# Antibody substitutions against a bacterial cyclophilin-like protein

The target is a bacterial cyclophilin-like domain-containing protein, and the sequence used here may cover just one domain of it.

Target sequence: MHSITLLLGGKTLVASLEDNSASRDFLALLPLELELSDYGASEKIADLPKKLSTLDVPSGHSAKVGDLTYYAPWGNLAIFYRDHGYAQGLIPLGRIDTGKELMKFSGKQEIRIEKSGLIESKQLKSHFNKE

The site spans several strands and their neighbouring loops, mixing aromatic rings with polar and charged side chains. The binder is an antibody Fv, made of heavy and light variable domains.

Starting design: VH: QVQLVQSGAEVKKPGASVKVSCKASGYTFTNYLINWMRQAPGQGLEWMGWIAPNGGGTKYADKFQGRVTFTLDTSISTAYMELSRLRSDDTAVYYCARPWGRDVSLAYWGQGTLVTVSS VL: DVVMTQSPLSLPVTLGQPASISCRSSQSLLDDRGKIILHWYLQKPGQSPQLLIYKGSNRFSGVPDRFSGSGSGTDFTLKISRVEAEDVGVYYCMQNLSYPNTFGQGTKLEIK

Predicted structure:
Amino acid sequence: MHSITLLLGGKTLVASLEDNSASRDFLALLPLELELSDYGASEKIADLPKKLSTLDVPSGHSAKVGDLTYYAPWGNLAIFYRDHGYAQGLIPLGRIDTGKELMKFSGKQEIRIEKSGLIESKQLKSHFNKE
Amino acid sequence: QVQLVQSGAEVKKPGASVKVSCKASGYTFTNYLINWMRQAPGQGLEWMGWIAPNGGGTKYADKFQGRVTFTLDTSISTAYMELSRLRSDDTAVYYCARPWGRDVSLAYWGQGTLVTVSS
Amino acid sequence: DVVMTQSPLSLPVTLGQPASISCRSSQSLLDDRGKIILHWYLQKPGQSPQLLIYKGSNRFSGVPDRFSGSGSGTDFTLKISRVEAEDVGVYYCMQNLSYPNTFGQGTKLEIK
């Protein structure tokens, strides 16, 4: 599991990614700046810049509050703030551990998603360079 | 009010290709997948795959991979299924269908298109 | 591939009598929350299939309450409490839990 940080309107949410081909591809895209908007009454969505691998993922998923998912048919991130029944093509990426209630906002809002410890990633790069 | 209207019947020779259209109305075309199925005469239903009008993603059943191509013309709310290298056992009624929501199966079906493959 | 086996394949029924159609899957059709991902369709003569029951037991809009669905992880039943003339056709079960989506062979219901 990898920890990631979501920055939403000056507030911080912490999430954990599962270990599957889609979540690994998603992690490799970070950092991302996306614009979230509602799809229906249960999820916030944003298109991803690249499609994620579905090689070793289940055919679908029944989402619950706080789930981070990928809707493969459309290539979008979907973050659930209400439970949703089984949807074929919906792939679990992970879940929000802290702050999931903040996803119940109205309208469109920008979000930044990063690997936890963006400063840590900078430090890891320095480690490879033999600090 | 959801309608899926398919193109008319076709007669083809083995080795040819066929392209069936499915024109959608009564809903926002880009909000739902379009699934394709077929039914050989006197036989059951077979799922062929889907296309997502938003983003153009496709899924093909393995049996048809390499012979079937799904495409779109979003300006006229139309999906297409093209099946190549036709064989006599491809003779079937071909259907498009749309789900009800994302979590409910194939709810709205086109009227079907008979494709006959004979020498 | 998930194999869907229906029985009977032919079902003659006296008008007004009950009917029961069985569907068995080669693997569990429960999702990760224990919900049934199996649906029932009716194809009337000369028509496209129409959805009757979704997710095991839920009637689709406009479907009469004489239709009911039930089942467990691999064994499912469609029941018609009193068959009417308009119920004639071929009934299919279908799963969309695992790709490829698969249908049963069909059960042809006729009034005898």

All structures and binding effects here are computed, and none is measured experimentally. Binder residues carry H: or L: for the heavy or light chain, while target residues have no prefix. Numbering is sequential along each chain.

At the start, the heavy chain covers the target's Pro73 and Trp74 and reaches Glu43, while the light chain meets the loops around Ser62 and Tyr86. Each variant is made from, and compared with, the current lead, initially the starting design.

## 1. L:Y99V

Problem: What happens when L:Y99V replaces a CDR-L3 tyrosine with valine?

Solution: Predicted affinity is lower, and the starting design stays. L:Tyr99 rests against Ser59 and Gln88, whereas the variant cannot be placed reliably on the target. Valine is probably too short to cover the same surface.

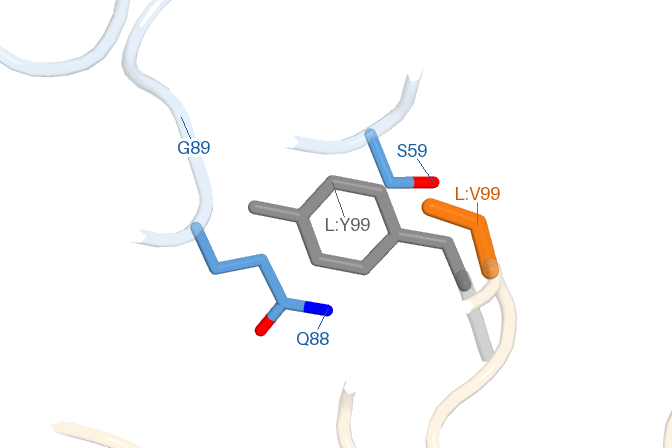
L:Y99V is laid onto the earlier pose, with the old side chain gray, the new one orange, and target Ser59, Gln88 and Gly89 blue. In every panel, a dashed line is a polar contact in that particular model; the description keeps to bonds found in a majority of the models.

## 2. H:T30Q+H:N54F

Problem: How does H:T30Q+H:N54F fare, with glutamine in CDR-H1 and phenylalanine in CDR-H2?

Solution: Computed binding goes down, so neither is kept. H:Thr30 only grazes Trp74, while H:Asn54 lies against it. Phenylalanine might seem a good partner for tryptophan, but the variant's binding arrangement is uncertain, and neither substitution can be blamed alone.

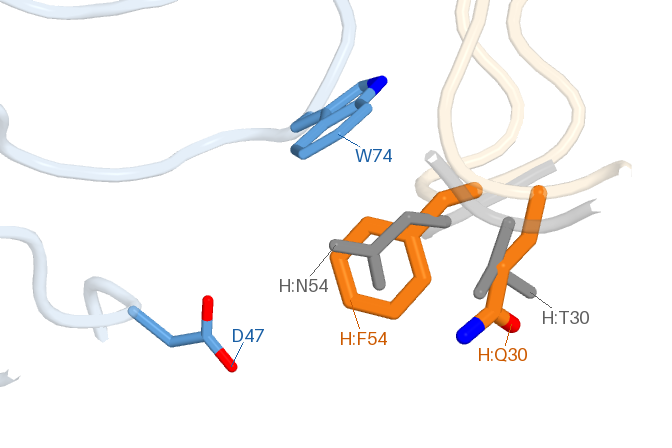
H:T30Q+H:N54F is shown with target Asp47 and Trp74.

## 3. H:L33M+L:R33Y

Problem: What follows from H:L33M+L:R33Y, placing methionine in CDR-H1 and tyrosine in CDR-L1?

Solution: The variant is less likely to bind, by the model, and is set aside. H:Leu33 makes a nonpolar contact with Pro73, and L:Arg33 lies along Ser62 and Lys64. Either fit may be disturbed, but there is no dependable structure to show which.

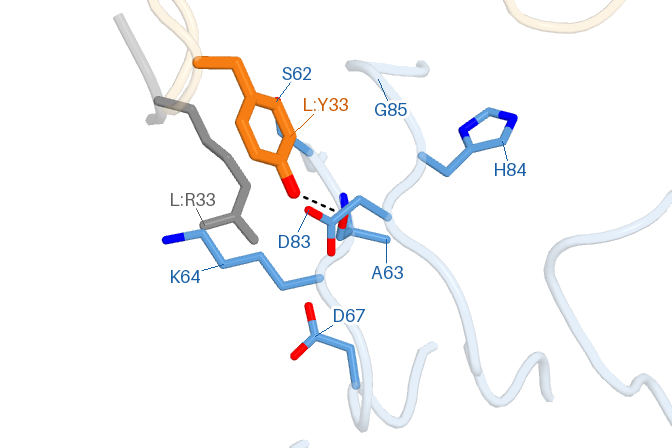
L:R33Y is shown with target residues including Ser62, Lys64 and Asp83.

## 4. L:D31V+L:R33Y

Problem: What if that tyrosine comes with a valine in CDR-L1, as L:D31V+L:R33Y?

Solution: This is expected to be a weaker binder, and the current lead stands. L:Asp31 hydrogen-bonds to Ser62 and touches Tyr86. A valine side chain cannot make that bond, although the cause remains open because L:Arg33 also changes and the new contacts are unresolved.

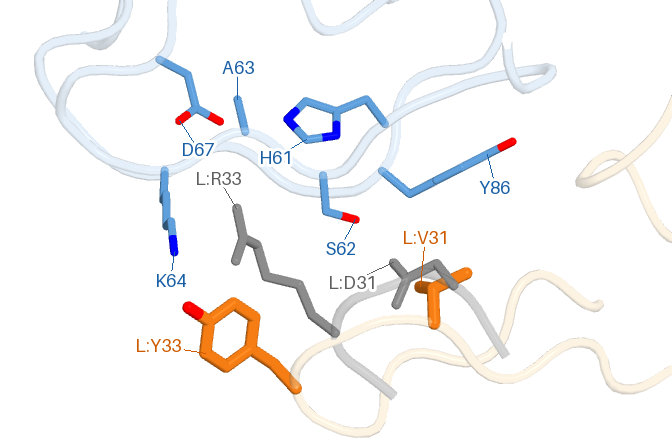
L:D31V+L:R33Y is laid onto the earlier pose near target Ser62, Lys64 and Tyr86.

## 5. L:R33W+L:Y99N

Problem: What does L:R33W+L:Y99N do, adding an aromatic side chain to CDR-L1 and removing one from CDR-L3?

Solution: Predicted affinity is lower, and both are dropped. The original arginine meets Ser62 and Lys64, and the tyrosine meets Ser59 and Gln88, while the variant yields no trustworthy placement. All three variants with an aromatic replacement for L:Arg33 do worse, suggesting a preference for arginine, but none isolates it.

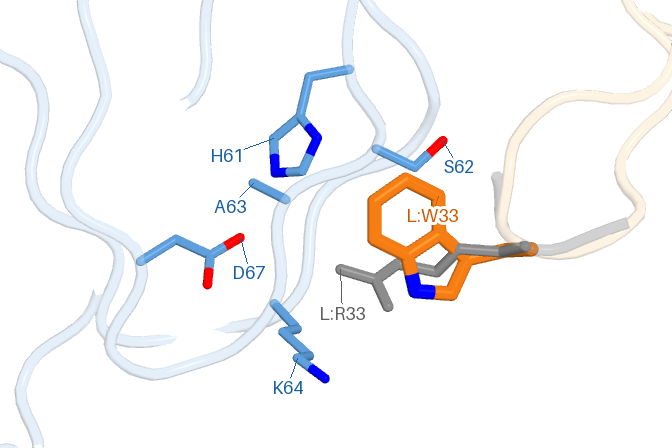
L:R33W is laid onto the earlier pose near target His61, Ser62 and Lys64.

## 6. H:N54R

Problem: What is the effect of H:N54R, which puts arginine in CDR-H2?

Solution: Computed binding goes up, making this the current lead. Like asparagine, H:Arg54 rests on Trp74, but it also forms a salt bridge with Asp47. Its long stem and positive tip appear to suit a ring beside an acid, a pairing that the earlier phenylalanine cannot fully serve. Elsewhere, the H:Asn31 backbone gains a hydrogen bond to Tyr39.

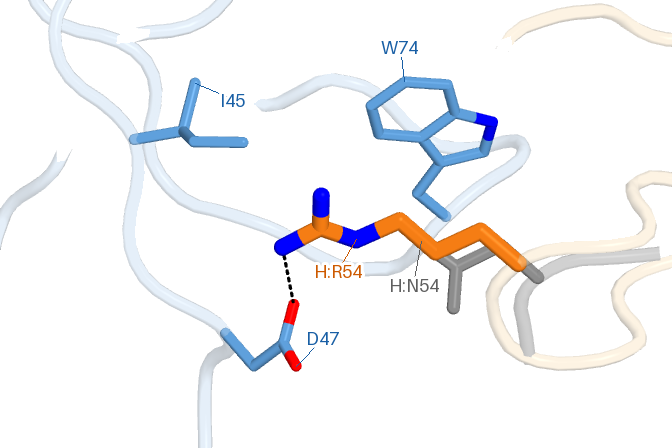
H:N54R is shown with target Ile45, Asp47 and Trp74.

## 7. L:N96T

Problem: How does L:N96T, exchanging small polar residues in CDR-L3, affect the design?

Solution: Predicted affinity is about the same, so asparagine stays. Both residues hydrogen-bond to Gln88 through their backbone, which may explain why the exchange matters little.

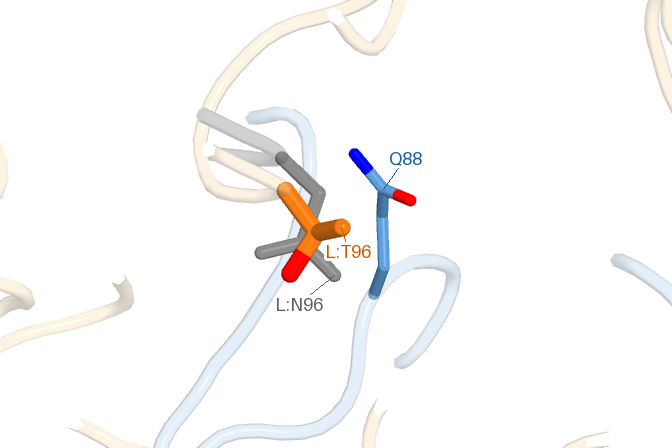
L:N96T is shown with target Gln88.

## 8. L:D32N

Problem: What happens when L:D32N turns a CDR-L1 acid into its amide?

Solution: The variant is more likely to bind, by the model, and becomes the current lead. L:Asn32 keeps aspartate's contact with His61 and its hydrogen bonds to His61 and the Ser62 backbone, and now also sits against Ser62. The L:Tyr99 backbone gains a hydrogen bond to Ser59. A neutral group of similar size may be easier to bury against this loop.

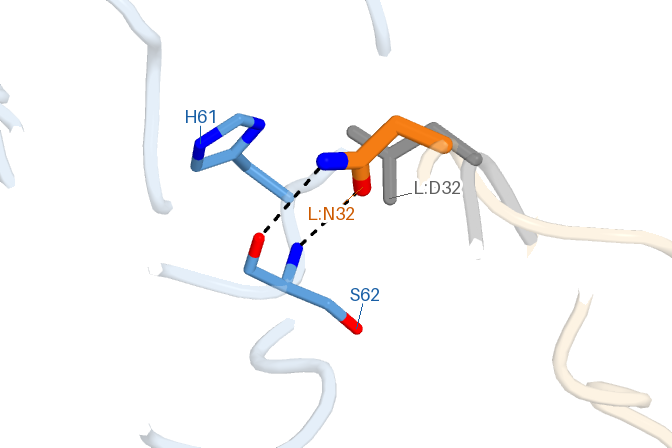
L:D32N is shown with target His61 and Ser62.

## 9. H:G55R+H:V104G

Problem: How does H:G55R+H:V104G fare, adding a side chain in CDR-H2 and removing one in CDR-H3?

Solution: It is expected to be a stronger binder, and both substitutions carry forward. Neither original residue contacts the target steadily. H:Arg55 lies against Asp47 and Trp74, forming a salt bridge to the former and a hydrogen bond to the latter's backbone, despite the nearby positive charge of Lys51. H:Gly104 merely brushes Gln88.

Meanwhile, H:Arg54 loses its salt bridge, H:Lys59 gains hydrogen bonds to Thr54, and H:Arg102 trades Tyr39 and Tyr71 for His84. The contacts make the new arginine a plausible contributor, but this variant cannot separate the two substitutions.

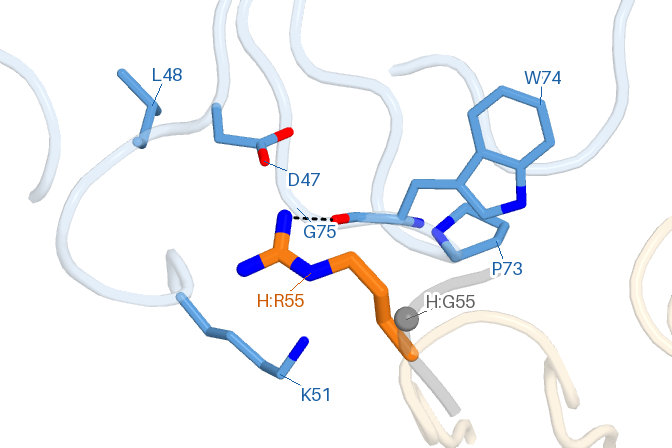
H:G55R is shown with target residues including Asp47, Lys51 and Trp74.

## 10. H:R102Y+L:N32Q

Problem: What comes of H:R102Y+L:N32Q, with tyrosine in CDR-H3 and a longer amide in CDR-L1?

Solution: Computed binding goes down, leaving the current lead unchanged. H:Tyr102 retains arginine's contacts with His84, Ala87 and the Gln88 backbone, but loses the salt bridge to Glu43. L:Gln32 keeps the hydrogen bonds to His61 and Ser62 without the close packing. L:Asp31 also loses its packing against Tyr86, while L:Arg33 gains a hydrogen bond to the Ala63 backbone. The missing charge pair, the looser light-chain fit or both could be responsible.

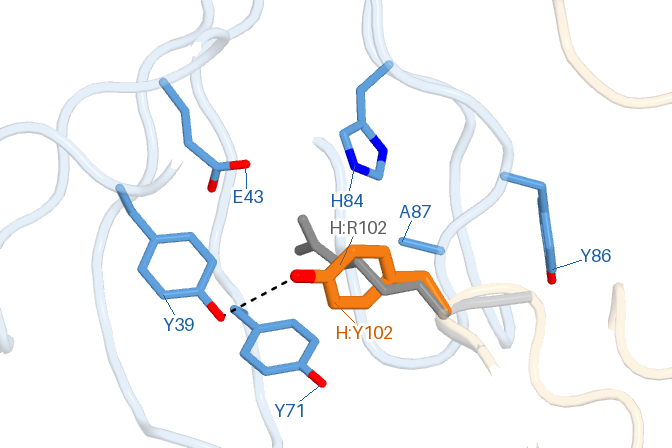
H:R102Y is shown with target residues including Glu43, His84 and Ala87.

## 11. H:D103V

Problem: What does H:D103V do, replacing a CDR-H3 acid with a nonpolar residue?

Solution: Predicted affinity is higher, and valine joins the current lead. Aspartate only skims Tyr86 and Gln88, and valine touches these and Ala87 just as lightly, so local contacts explain little. Removing an unpaired charge near the interface may help.

Farther away, H:Arg54 regains its Asp47 salt bridge, and H:Arg55 adds hydrogen bonds to the Leu48 and Gly75 backbones while giving up its packing against Trp74. H:Lys59 loses its bonds to Thr54.

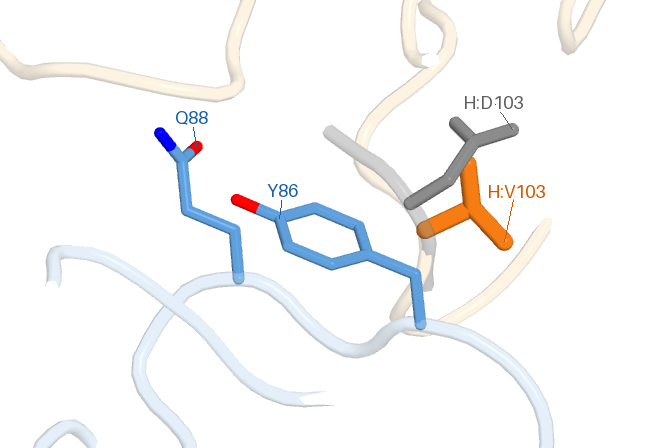
H:D103V is shown with target Tyr86 and Gln88.

## 12. L:S98R

Problem: What is the effect of L:S98R, which puts arginine in CDR-L3?

Solution: The variant is far less likely to bind, by the model, and serine stays. Both residues make only glancing contact with Ser59. Elsewhere, L:Asn96 loses its backbone hydrogen bond to Gln88, H:Arg102 shifts from Tyr39 and Tyr71 to His84, and H:Lys59 bonds to Thr54 again. A bulky charge without a partner may unsettle the loops, though the contacts do not clearly explain so large a drop.

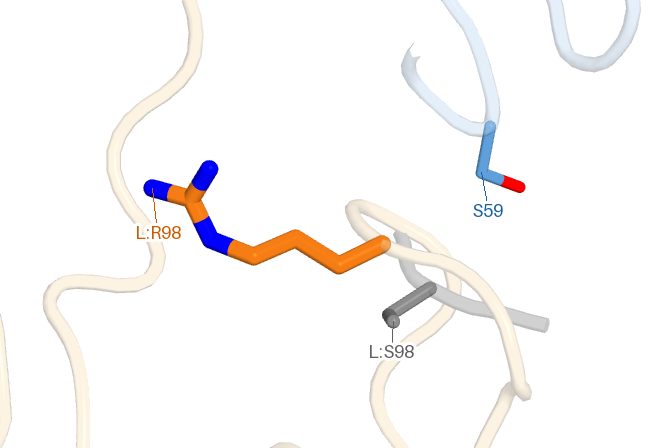
L:S98R is shown with target Ser59.

## 13. L:L97F

Problem: What happens when L:L97F enlarges a hydrophobic residue in CDR-L3?

Solution: The result is expected to be a weaker binder, so leucine remains. Both side chains lean on Tyr86, and L:Phe97 adds a backbone hydrogen bond to it. However, H:Leu33 and H:Ala52 lose their packing against Pro73, and H:Arg102 loses its backbone bond to Gln88, although H:Asn31 gains one to Tyr39. The larger ring may shift the antibody at the heavy chain's expense.

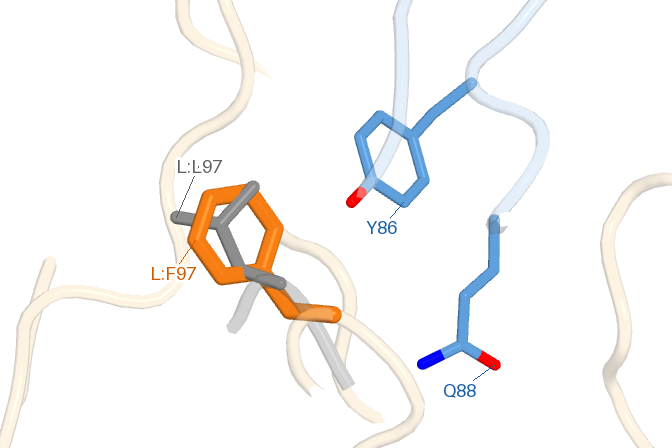
L:L97F is shown with target Tyr86 and Gln88.

## 14. H:R55H

Problem: How does H:R55H, placing histidine in CDR-H2, affect the design?

Solution: Computed binding goes down sharply, and arginine is retained. H:Arg55 pairs with Asp47 and hydrogen-bonds to the backbones of Leu48, Trp74 and Gly75, whereas histidine simply rests on Trp74. H:Arg54 loses its salt bridge too. Shorter and mostly neutral, histidine probably lacks the reach and charge this patch favors.

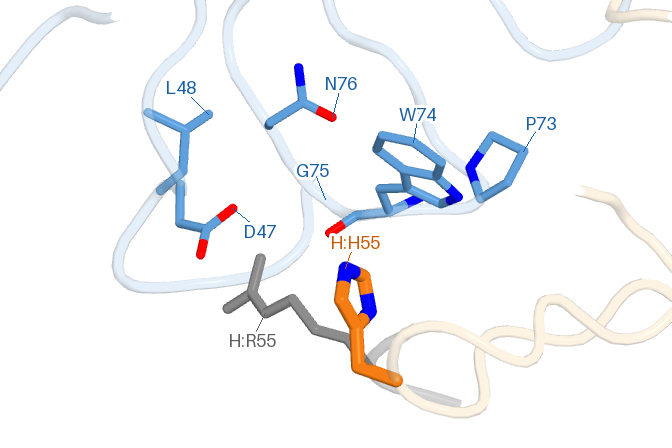
H:R55H is shown with target residues including Asp47, Leu48, Trp74 and Gly75.

## What does this target want from a binder?

The best design is variant 11, carrying H:N54R+H:G55R+H:D103V+H:V104G+L:D32N. Its predicted affinity is far higher than the starting design's, and its interface is modelled with confidence.

Final design: VH: QVQLVQSGAEVKKPGASVKVSCKASGYTFTNYLINWMRQAPGQGLEWMGWIAPRRGGTKYADKFQGRVTFTLDTSISTAYMELSRLRSDDTAVYYCARPWGRVGSLAYWGQGTLVTVSS VL: DVVMTQSPLSLPVTLGQPASISCRSSQSLLDNRGKIILHWYLQKPGQSPQLLIYKGSNRFSGVPDRFSGSGSGTDFTLKISRVEAEDVGVYYCMQNLSYPNTFGQGTKLEIK

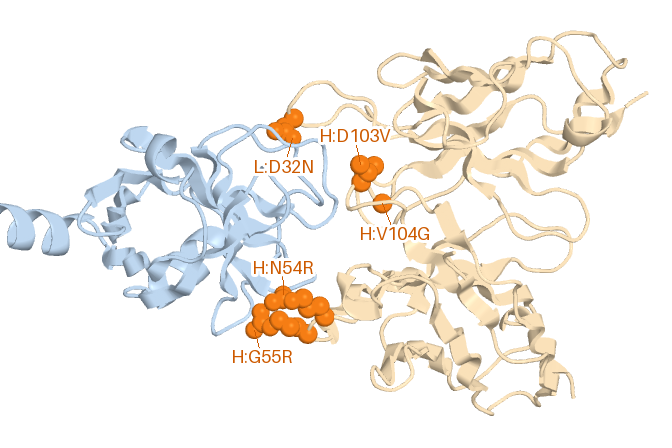
The final complex shows the target in pale blue and the binder in pale orange, with side chains that differ from the start as orange spheres.

On the heavy chain, the predictions favor arginines that reach target acids: H:Arg54 and H:Arg55 at Asp47, and probably H:Arg102 at Glu43. Nonpolar H:Leu33, H:Trp50 and H:Ala52 cover Pro73, and valine is preferred to aspartate at H:103. The separate value of H:Gly104 is untested.

On the light chain, they favor a short neutral amide at L:32 against His61 and Ser62, leucine at L:97 against Tyr86, and tyrosine at L:99 across Ser59 and Gln88. Polar residues complete the modelled interface, with L:Asp31 bonding to Ser62, L:Arg33 pairing with Asp83, and L:Asn96 and L:Asn101 holding Gln88.

The predictions argue most strongly against histidine at H:55 and arginine at L:98. They also disfavor phenylalanine at L:97, valine at L:99 and, less certainly, aromatic residues at L:33. Added charge or bulk appears to help only where the target offers a matching partner and the rest of the interface stays seated.